# Side-chain changes in a minibinder against sulfurtransferase TusA

Target, TusA from Piscirickettsiaceae: MKSPFLLDVKKLPCPLPLVKLKKALAEVDIHQQNIQLSVTDKSALKDIPAFCVSQGLVSSVVEDNDAEIVFLISAKG

Starting minibinder, 87 residues: QSNLSIEDIKDVFFRLFSSEPLKKVLDKVNSLEELKKYIREFIEKEPSVFSEFFTRTLLKKFDKFEKEGEEGEKEILDWFAVTKENL

The predicted pose of the binder on its target:
């Protein structure tokens, strides 16, 4: 298992965080490498899990503070 | 230059969201004014189709379009242009 692909989308305007996550998913083999996603907007607490469920992916919050929210995104199974 | 057509804007929605009700609404849209009107109605009737971040951002852009005339219009068109460029 490779170290996580670090995807920093902090301070990007809507909808670029999701657009960049979609692009990363097209380029990263999620079965070989997790994605670590850093975002700033608190709506991500709802939006990222919903997107991941729709894609058959698992997400977990690994950090949630005033500066950022960090998700770990992995393949199901 | 940001000479985005209404069809370019519809394409942004279709590439971001897969929703048959949204497609039916957008088929009726022929201008930015109609986009504002019909999408506001759509959000009220189908509040879960868009992400929370997208909904909040879009509604703020529509409010600015109403209040600031040409400057508000430029802002929303530029926003769609930047989004389209990144898709």
């Amino acid at each position: 298992m490779k170290s996580p692909f670090l995807l920093d989308v902090k301070k990007l305007p809507c909808p670029l965080p999701l657009v960049k996550l979609k692009k990363a998913l097209a380029e990263v083999d999620i079965h070989q490498q997790n994605i670590q996603l850093s975002v700033t907007d608190k709506s991500a607490l709802k939006d990222i899990p919903a997107f991941c469920v729709s894609q058959g992916l698992v997400s977990s919050v690994v950090e949630d503070n005033d500066a950022e929210i960090v998700f770990l995104i992995s393949a199901k199974g | 230059q940001s000479n985005l057509s209404i069809e370019d804007i519809k394409d942004v929605f279709f590439r971001l969201f897969s929703s048959e009700p949204l497609k039916k609404v957008l088929d009726k849209v022929n201008s930015l004014e109609e986009l504002k009107k019909y999408i506001r109605e759509f959000i009220e009737k189908e509040p879960s189709v868009f992400s929370e971040f997208f909904t909040r951002t879009l509604l703020k852009k529509f409010d600015k379009f109403e209040k600031e005339g040409e400057e508000g219009e430029k802002e929303i068109l530029d926003w769609f242009a930047v989004t389209k460029e990144n898709l």

The site on TusA comprised a loop from Leu12 to Pro15, a helical surface bearing Leu16, Leu18, Val19, Lys20, Lys22 and Lys23, and a polar patch formed by Asp41, Ser43, Lys46 and Asp47. Every structure and binding outcome described here was computed rather than measured. Each trial altered the best design so far, called the template, and its changes were carried forward only where stated.

## Trial 1: E52H+F54G

In binder helix 4, Glu52 lay against target Ser43 and hydrogen-bonded through its backbone to target Asp47, while Phe54 rested on target Cys14. E52H+F54G was predicted to be harmful. No reliable binding mode emerged, and either change could have been responsible.

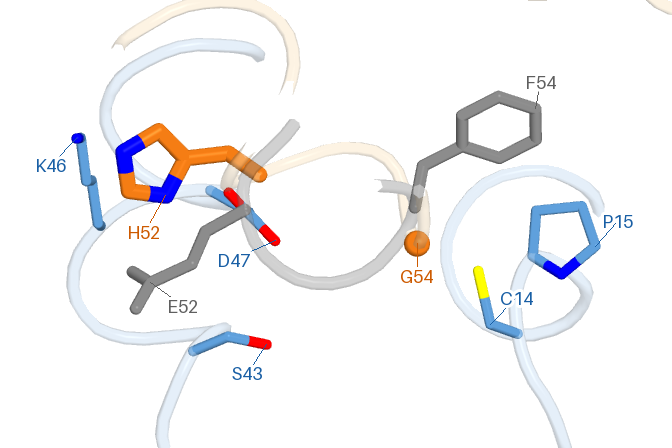
E52H+F54G overlaid on the template pose, with old side chains gray, new ones orange, and target residues, including Cys14, Ser43 and Asp47, blue. Dashes in these pictures mark polar contacts in a single prediction; only those that persist from model to model count as bonds in the text.

## Trial 2: L16E+E52T

L16E+E52T replaced binder Glu52 together with Leu16 of helix 1, which touched target Pro15 and made a backbone hydrogen bond to target Lys22. The calculation strongly disfavored the pair. The binder could not be placed with confidence. A charge against proline and a β-branched residue in a helix were both plausible liabilities.

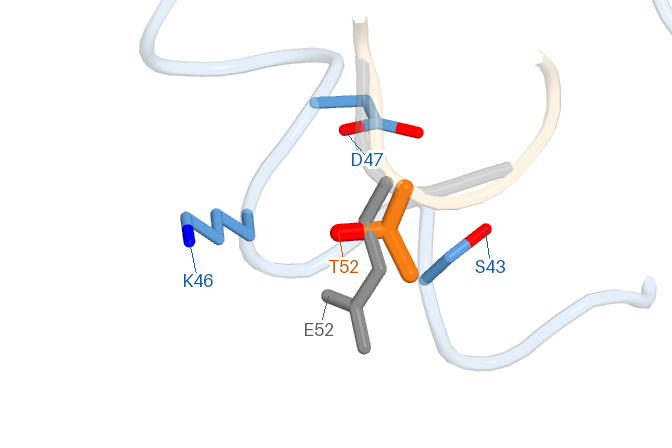
E52T overlaid on the template pose near target Ser43, Lys46 and Asp47.

## Trial 3: F53S

F53S removed a binder ring that lay against target Cys14 and Asp41. The change was predicted to be neutral and was not retained. Ser53 kept the backbone hydrogen bond to target Asp47 and added another to that residue. This polar gain may have offset the packing lost at the ring, between binder Leu16 and target Pro15, and between binder Glu52 and target Ser43.

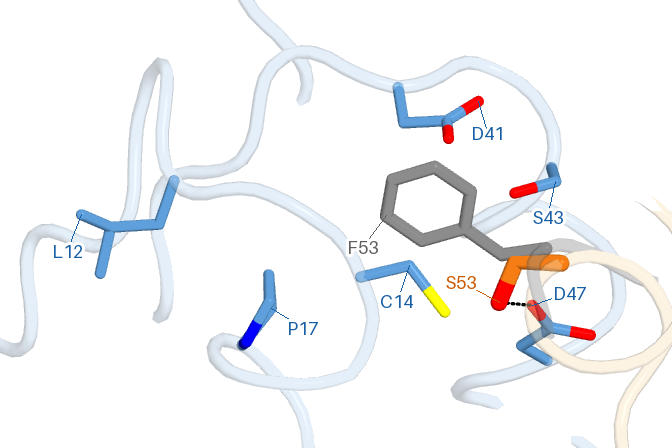
F53S with target Cys14, Asp41 and Asp47.

## Trial 4: E52L+F54N

E52L+F54N made the binder nonpolar beside target Ser43 and Asp47, and polar where Phe54 had covered target Cys14. The variant was a poorer predicted binder. Its placement was uncertain, although each change arguably mismatched the polarity of its surroundings.

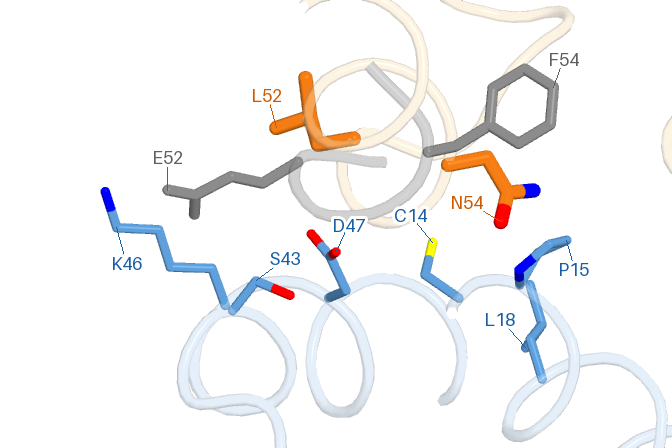
E52L+F54N with target Cys14, Pro15, Ser43 and Asp47.

## Trial 5: E52K

Binder Glu52 sat close to the like charge of target Asp47, and E52K reversed its sign. This was predicted to be deleterious. No dependable complex was obtained, despite the apparent charge complementarity. Glutamate may have stabilized the start of helix 4, where the helix dipole suits a negative charge.

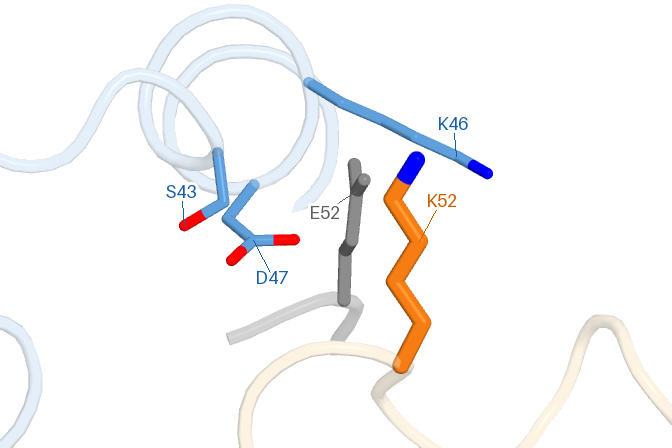
E52K superposed on the template pose beside target Ser43, Lys46 and Asp47.

## Trial 6: L16E+R56N

L16E+R56N exchanged the binder leucine on target Pro15 and the arginine that formed a salt bridge with target Asp41. The combination was predicted to be severely damaging. The binding geometry remained unresolved, and the loss of nonpolar packing, of the ion pair, or of both could have explained the result.

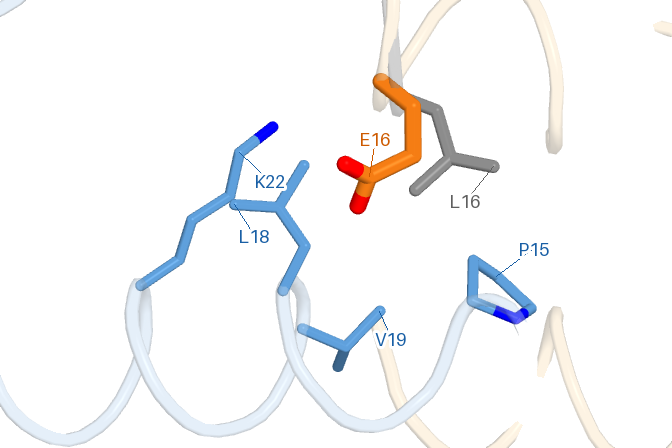
L16E overlaid on the template pose near target Pro15, Leu18, Val19 and Lys22.

## Trial 7: L87E

The binder's last residue, Leu87, leaned on target Val19. L87E gave a far poorer predicted binder. It had no well-defined position on the target, perhaps because a carboxylate is costly to bring against valine, even with target Lys23 nearby.

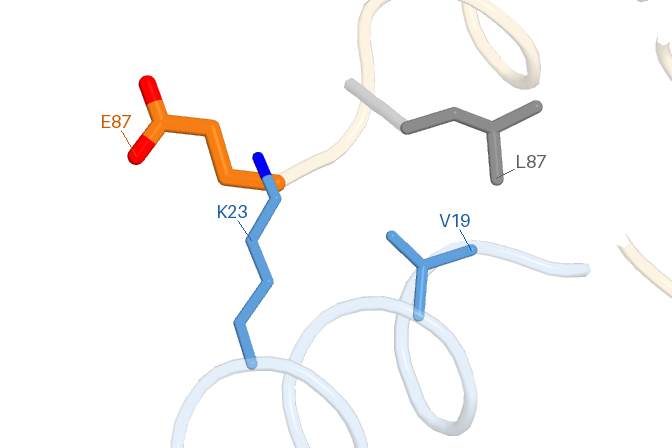
L87E superposed on the template pose beside target Val19 and Lys23.

## Trial 8: S18P

S18P altered a serine in the binder loop after helix 1 that had no consistent contact with TusA. The calculation strongly favored this variant, which became the template. Pro18 made no lasting contact either, but its neighbor Phe17 now packed against target Leu18. Proline restricts the backbone and may have held the loop in a shape that presented this ring.

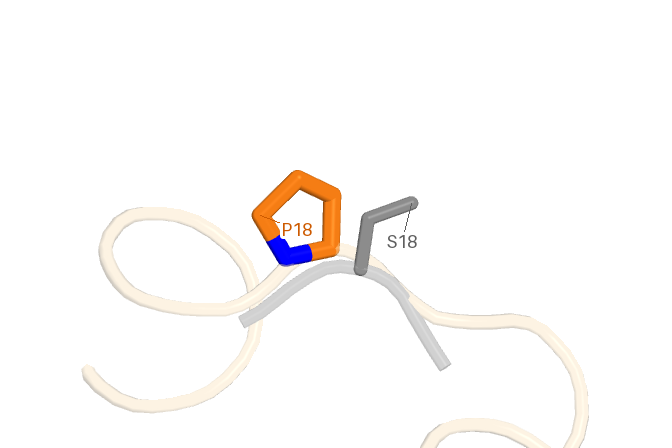
S18P in the binder, with no target residue close enough to be drawn.

## Trial 9: F53M+R56L

F53M+R56L replaced the binder ring on target Cys14 and Asp41, along with the arginine paired with that aspartate. The changes were predicted to be very harmful. Met53 preserved the old contacts and also reached target Ser43, whereas Leu56 found no steady partner. The lost salt bridge was the likelier cause, though it was not isolated, and separating binder Glu52 from the charge of target Asp47 did not compensate.

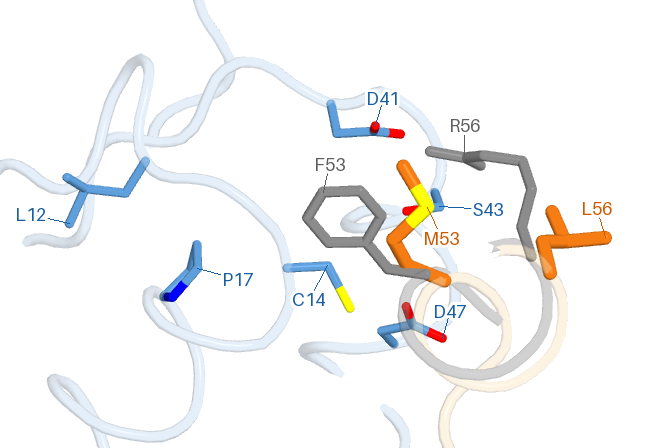
F53M+R56L with target Cys14, Asp41, Ser43 and Asp47.

## Trial 10: F53S

F53S again removed the ring from target Cys14 and Asp41, now in the template carrying Pro18. Here it was disfavored by the calculation. Ser53 touched target Cys14 and hydrogen-bonded to target Asp47 as before, but packing against target Asp41 disappeared, as did the backbone bond from binder Leu16 to target Lys22. The value of the ring apparently depended on how the rest of the binder was seated.

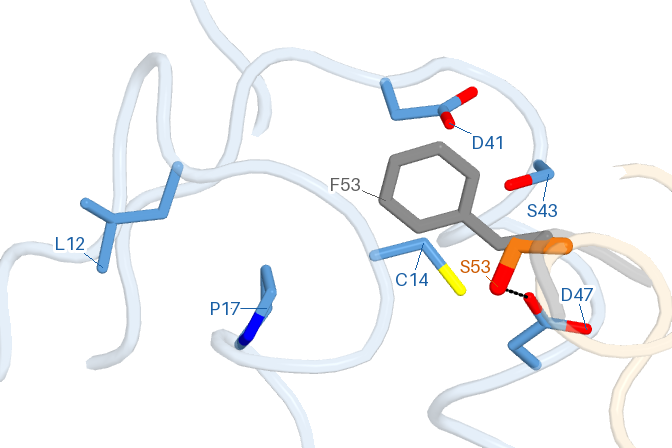
F53S among target Leu12, Cys14, Asp41 and Asp47.

## Trial 11: W79Y

Trp79 in binder helix 5 covered target Cys14 and Pro15 and hydrogen-bonded to the cysteine's backbone. W79Y was predicted to be highly deleterious. No trustworthy arrangement resulted. Although aromatic, tyrosine probably could not reproduce both the broad face of the indole and the position of its hydrogen-bond donor.

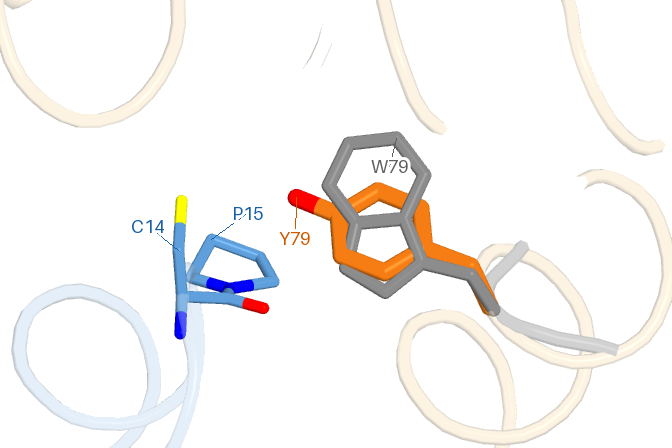
W79Y overlaid on the template pose at target Cys14 and Pro15.

## Trial 12: S51Y

S51Y enlarged the binder loop residue that lay against target Asp47 just before helix 4. The result was a much poorer predicted binder. Its docking was uncertain, but the ring may have crowded the aspartate or deprived the helix of a serine cap.

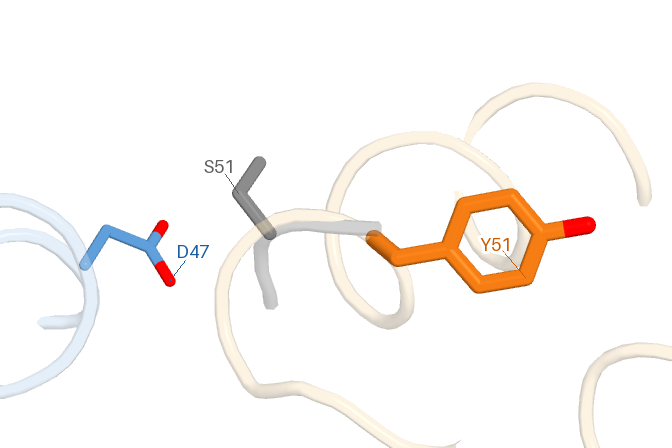
S51Y superposed on the template pose beside target Asp47.

## Trial 13: L16M

L16M put a longer, unbranched side chain where binder Leu16 met target Pro15 and Lys22. It was predicted to be damaging. Met16 nevertheless kept both interactions and extended to target Leu18 and Val19, so the contacts did not explain the outcome. The cost of ordering a more flexible side chain was one possibility.

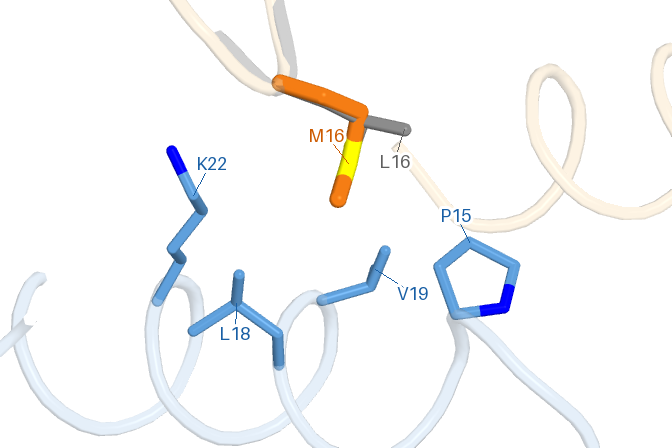
L16M with target Pro15, Leu18, Val19 and Lys22.

## Trial 14: Q1S+R15N

Q1S+R15N changed binder Gln1, which had no persistent target contact, and Arg15 of helix 1, which only grazed target Lys22. The pair was predicted to be beneficial, and both changes entered the template. Ser1 and Asn15 were as peripheral as their predecessors, while binder Leu87 lost contact with target Val19. Less positive charge near the target lysines might have helped, but neither change could be credited alone.

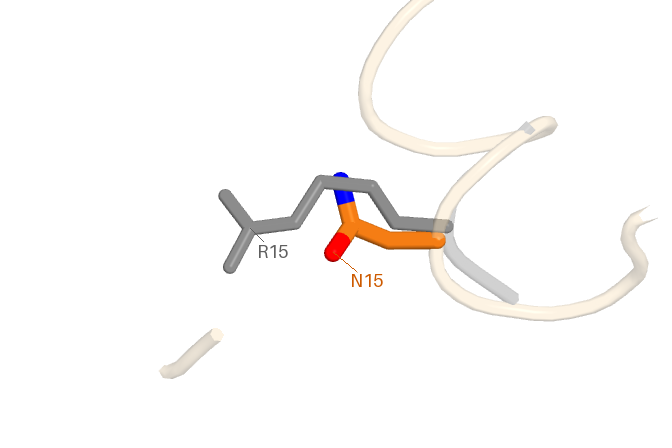
R15N in the binder, with no target residue near enough to appear.

## Trial 15: T57I

Thr57 of binder helix 4 abutted target Cys14, and T57I made it larger and wholly nonpolar. The calculation strongly disfavored the change. The complex was poorly defined, possibly because there was little spare room beside the cysteine.

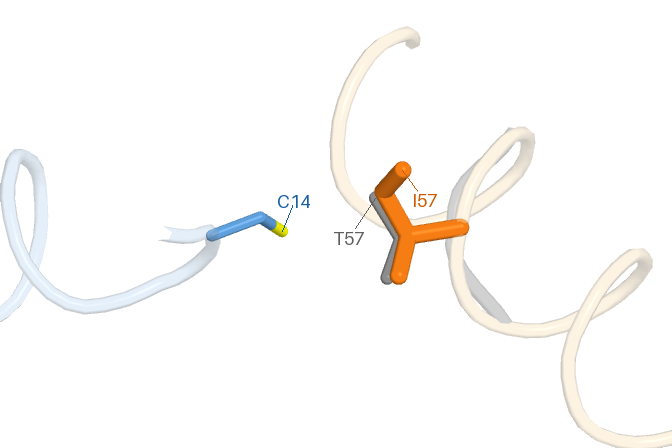
T57I beside target Cys14.

## Trial 16: L16H

L16H substituted a polar ring for the binder leucine resting on target Pro15. This was predicted to be very harmful. No convincing binding mode remained. Together with the methionine and glutamate variants, the result suggested that both the shape and the nonpolar character of leucine mattered.

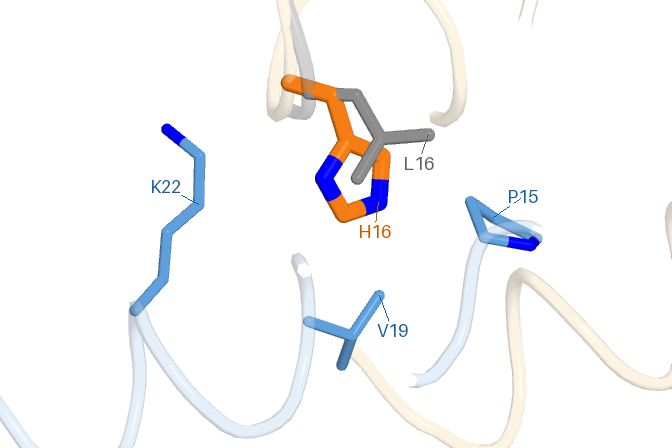
L16H overlaid on the template pose near target Pro15, Val19 and Lys22.

## Trial 17: F13M

F13M replaced a phenylalanine in binder helix 1 that made no regular contact with TusA. It was predicted to be advantageous and was carried forward. Met13 also stayed out of the interface, but binder Leu87 regained its packing against target Val19. The effect was presumably indirect, perhaps through an adjustment of the binder's helices against one another.

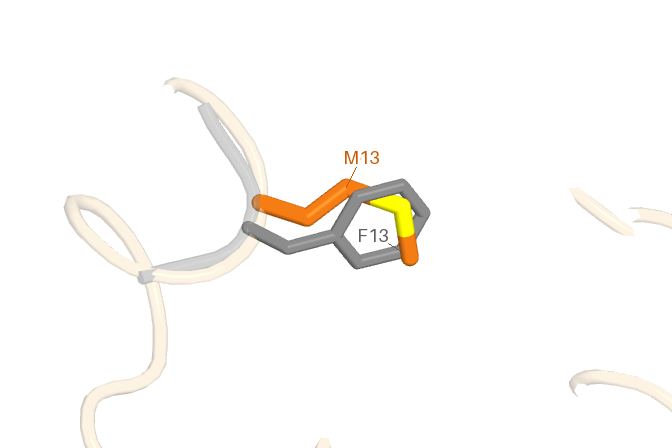
F13M in the binder, with no target residue within drawing range.

## Trial 18: F54M

F54M exchanged the binder ring on target Cys14 for a flexible thioether. The variant was a far poorer predicted binder. Its interface could not be modelled reliably. Hydrophobicity alone seemed insufficient here, and a need for the rigid ring would also fit the earlier paired changes involving glycine and asparagine.

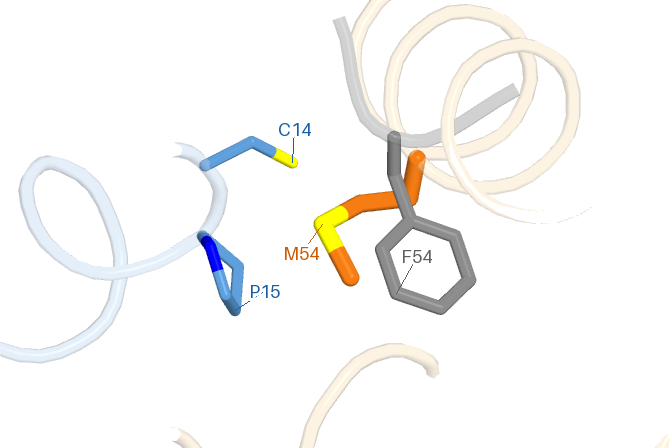
F54M superposed on the template pose at target Cys14 and Pro15.

## Trial 19: P18Q+L87V

P18Q+L87V replaced binder Pro18, which by now brushed target Lys22, and shortened the leucine on target Val19. The pair was predicted to be strongly deleterious. Val87 maintained that packing, while Gln18 had no stable target contact. Given the effect of S18P, a loosened loop was a reasonable explanation, although the valine may have contributed.

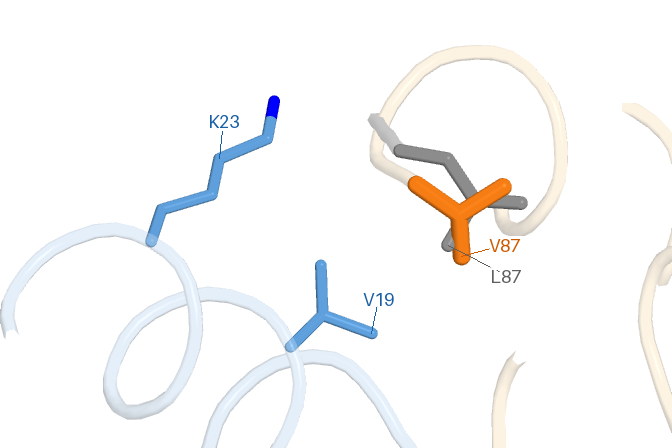
L87V with target Val19 and Lys23.

## The design carrying Q1S+F13M+R15N+S18P

The best design overall was: SSNLSIEDIKDVMFNLFPSEPLKKVLDKVNSLEELKKYIREFIEKEPSVFSEFFTRTLLKKFDKFEKEGEEGEKEILDWFAVTKENL

It was a far better predicted binder than the starting design, with a confidently modelled interface. The original contacts were all present. In addition, binder Phe17 met target Leu18, binder Phe53 reached target Pro13, and binder Asn15 made a backbone hydrogen bond to target Lys22. The retained changes all lay outside the interface or at its edge.

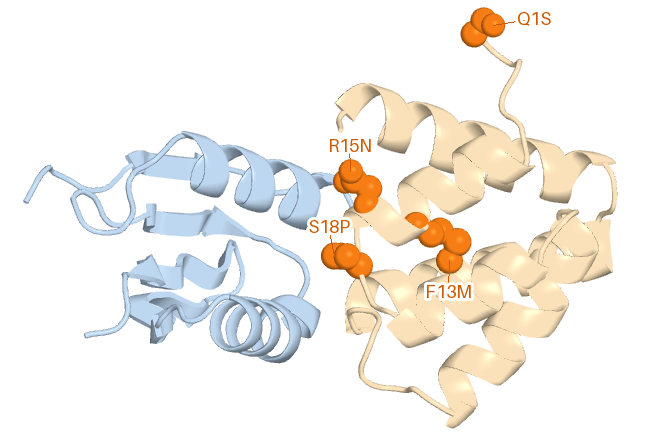
The final complex, with TusA pale blue, the binder pale orange and the side chains from Q1S+F13M+R15N+S18P as orange spheres.

## What the predictions favored against TusA

The predictions favored a closely fitted cover over target Cys14 and Pro15, made of binder Trp79 with its hydrogen-bonding indole, aromatic Phe54, compact Thr57 and branched, nonpolar Leu16. Binder Phe53 was preferred to serine once Pro18 was present. At target Asp41 and Asp47, they favored a small Ser51, Glu52 at the start of a helix whose backbone engaged the latter aspartate, and a positive Arg56 paired with the former.

Along the target helix, the preferred design set nonpolar Phe17 and Leu87 against target Leu18 and Val19, apparently supported by binder Pro18 and Met13. The calculation disfavored polar or charged replacements for binder Leu16, an acid at position 87, added bulk at positions 51 and 57, and charge reversal at position 52. Even conservative substitutes for binder Leu16, Phe54 and Trp79 were predicted to weaken binding.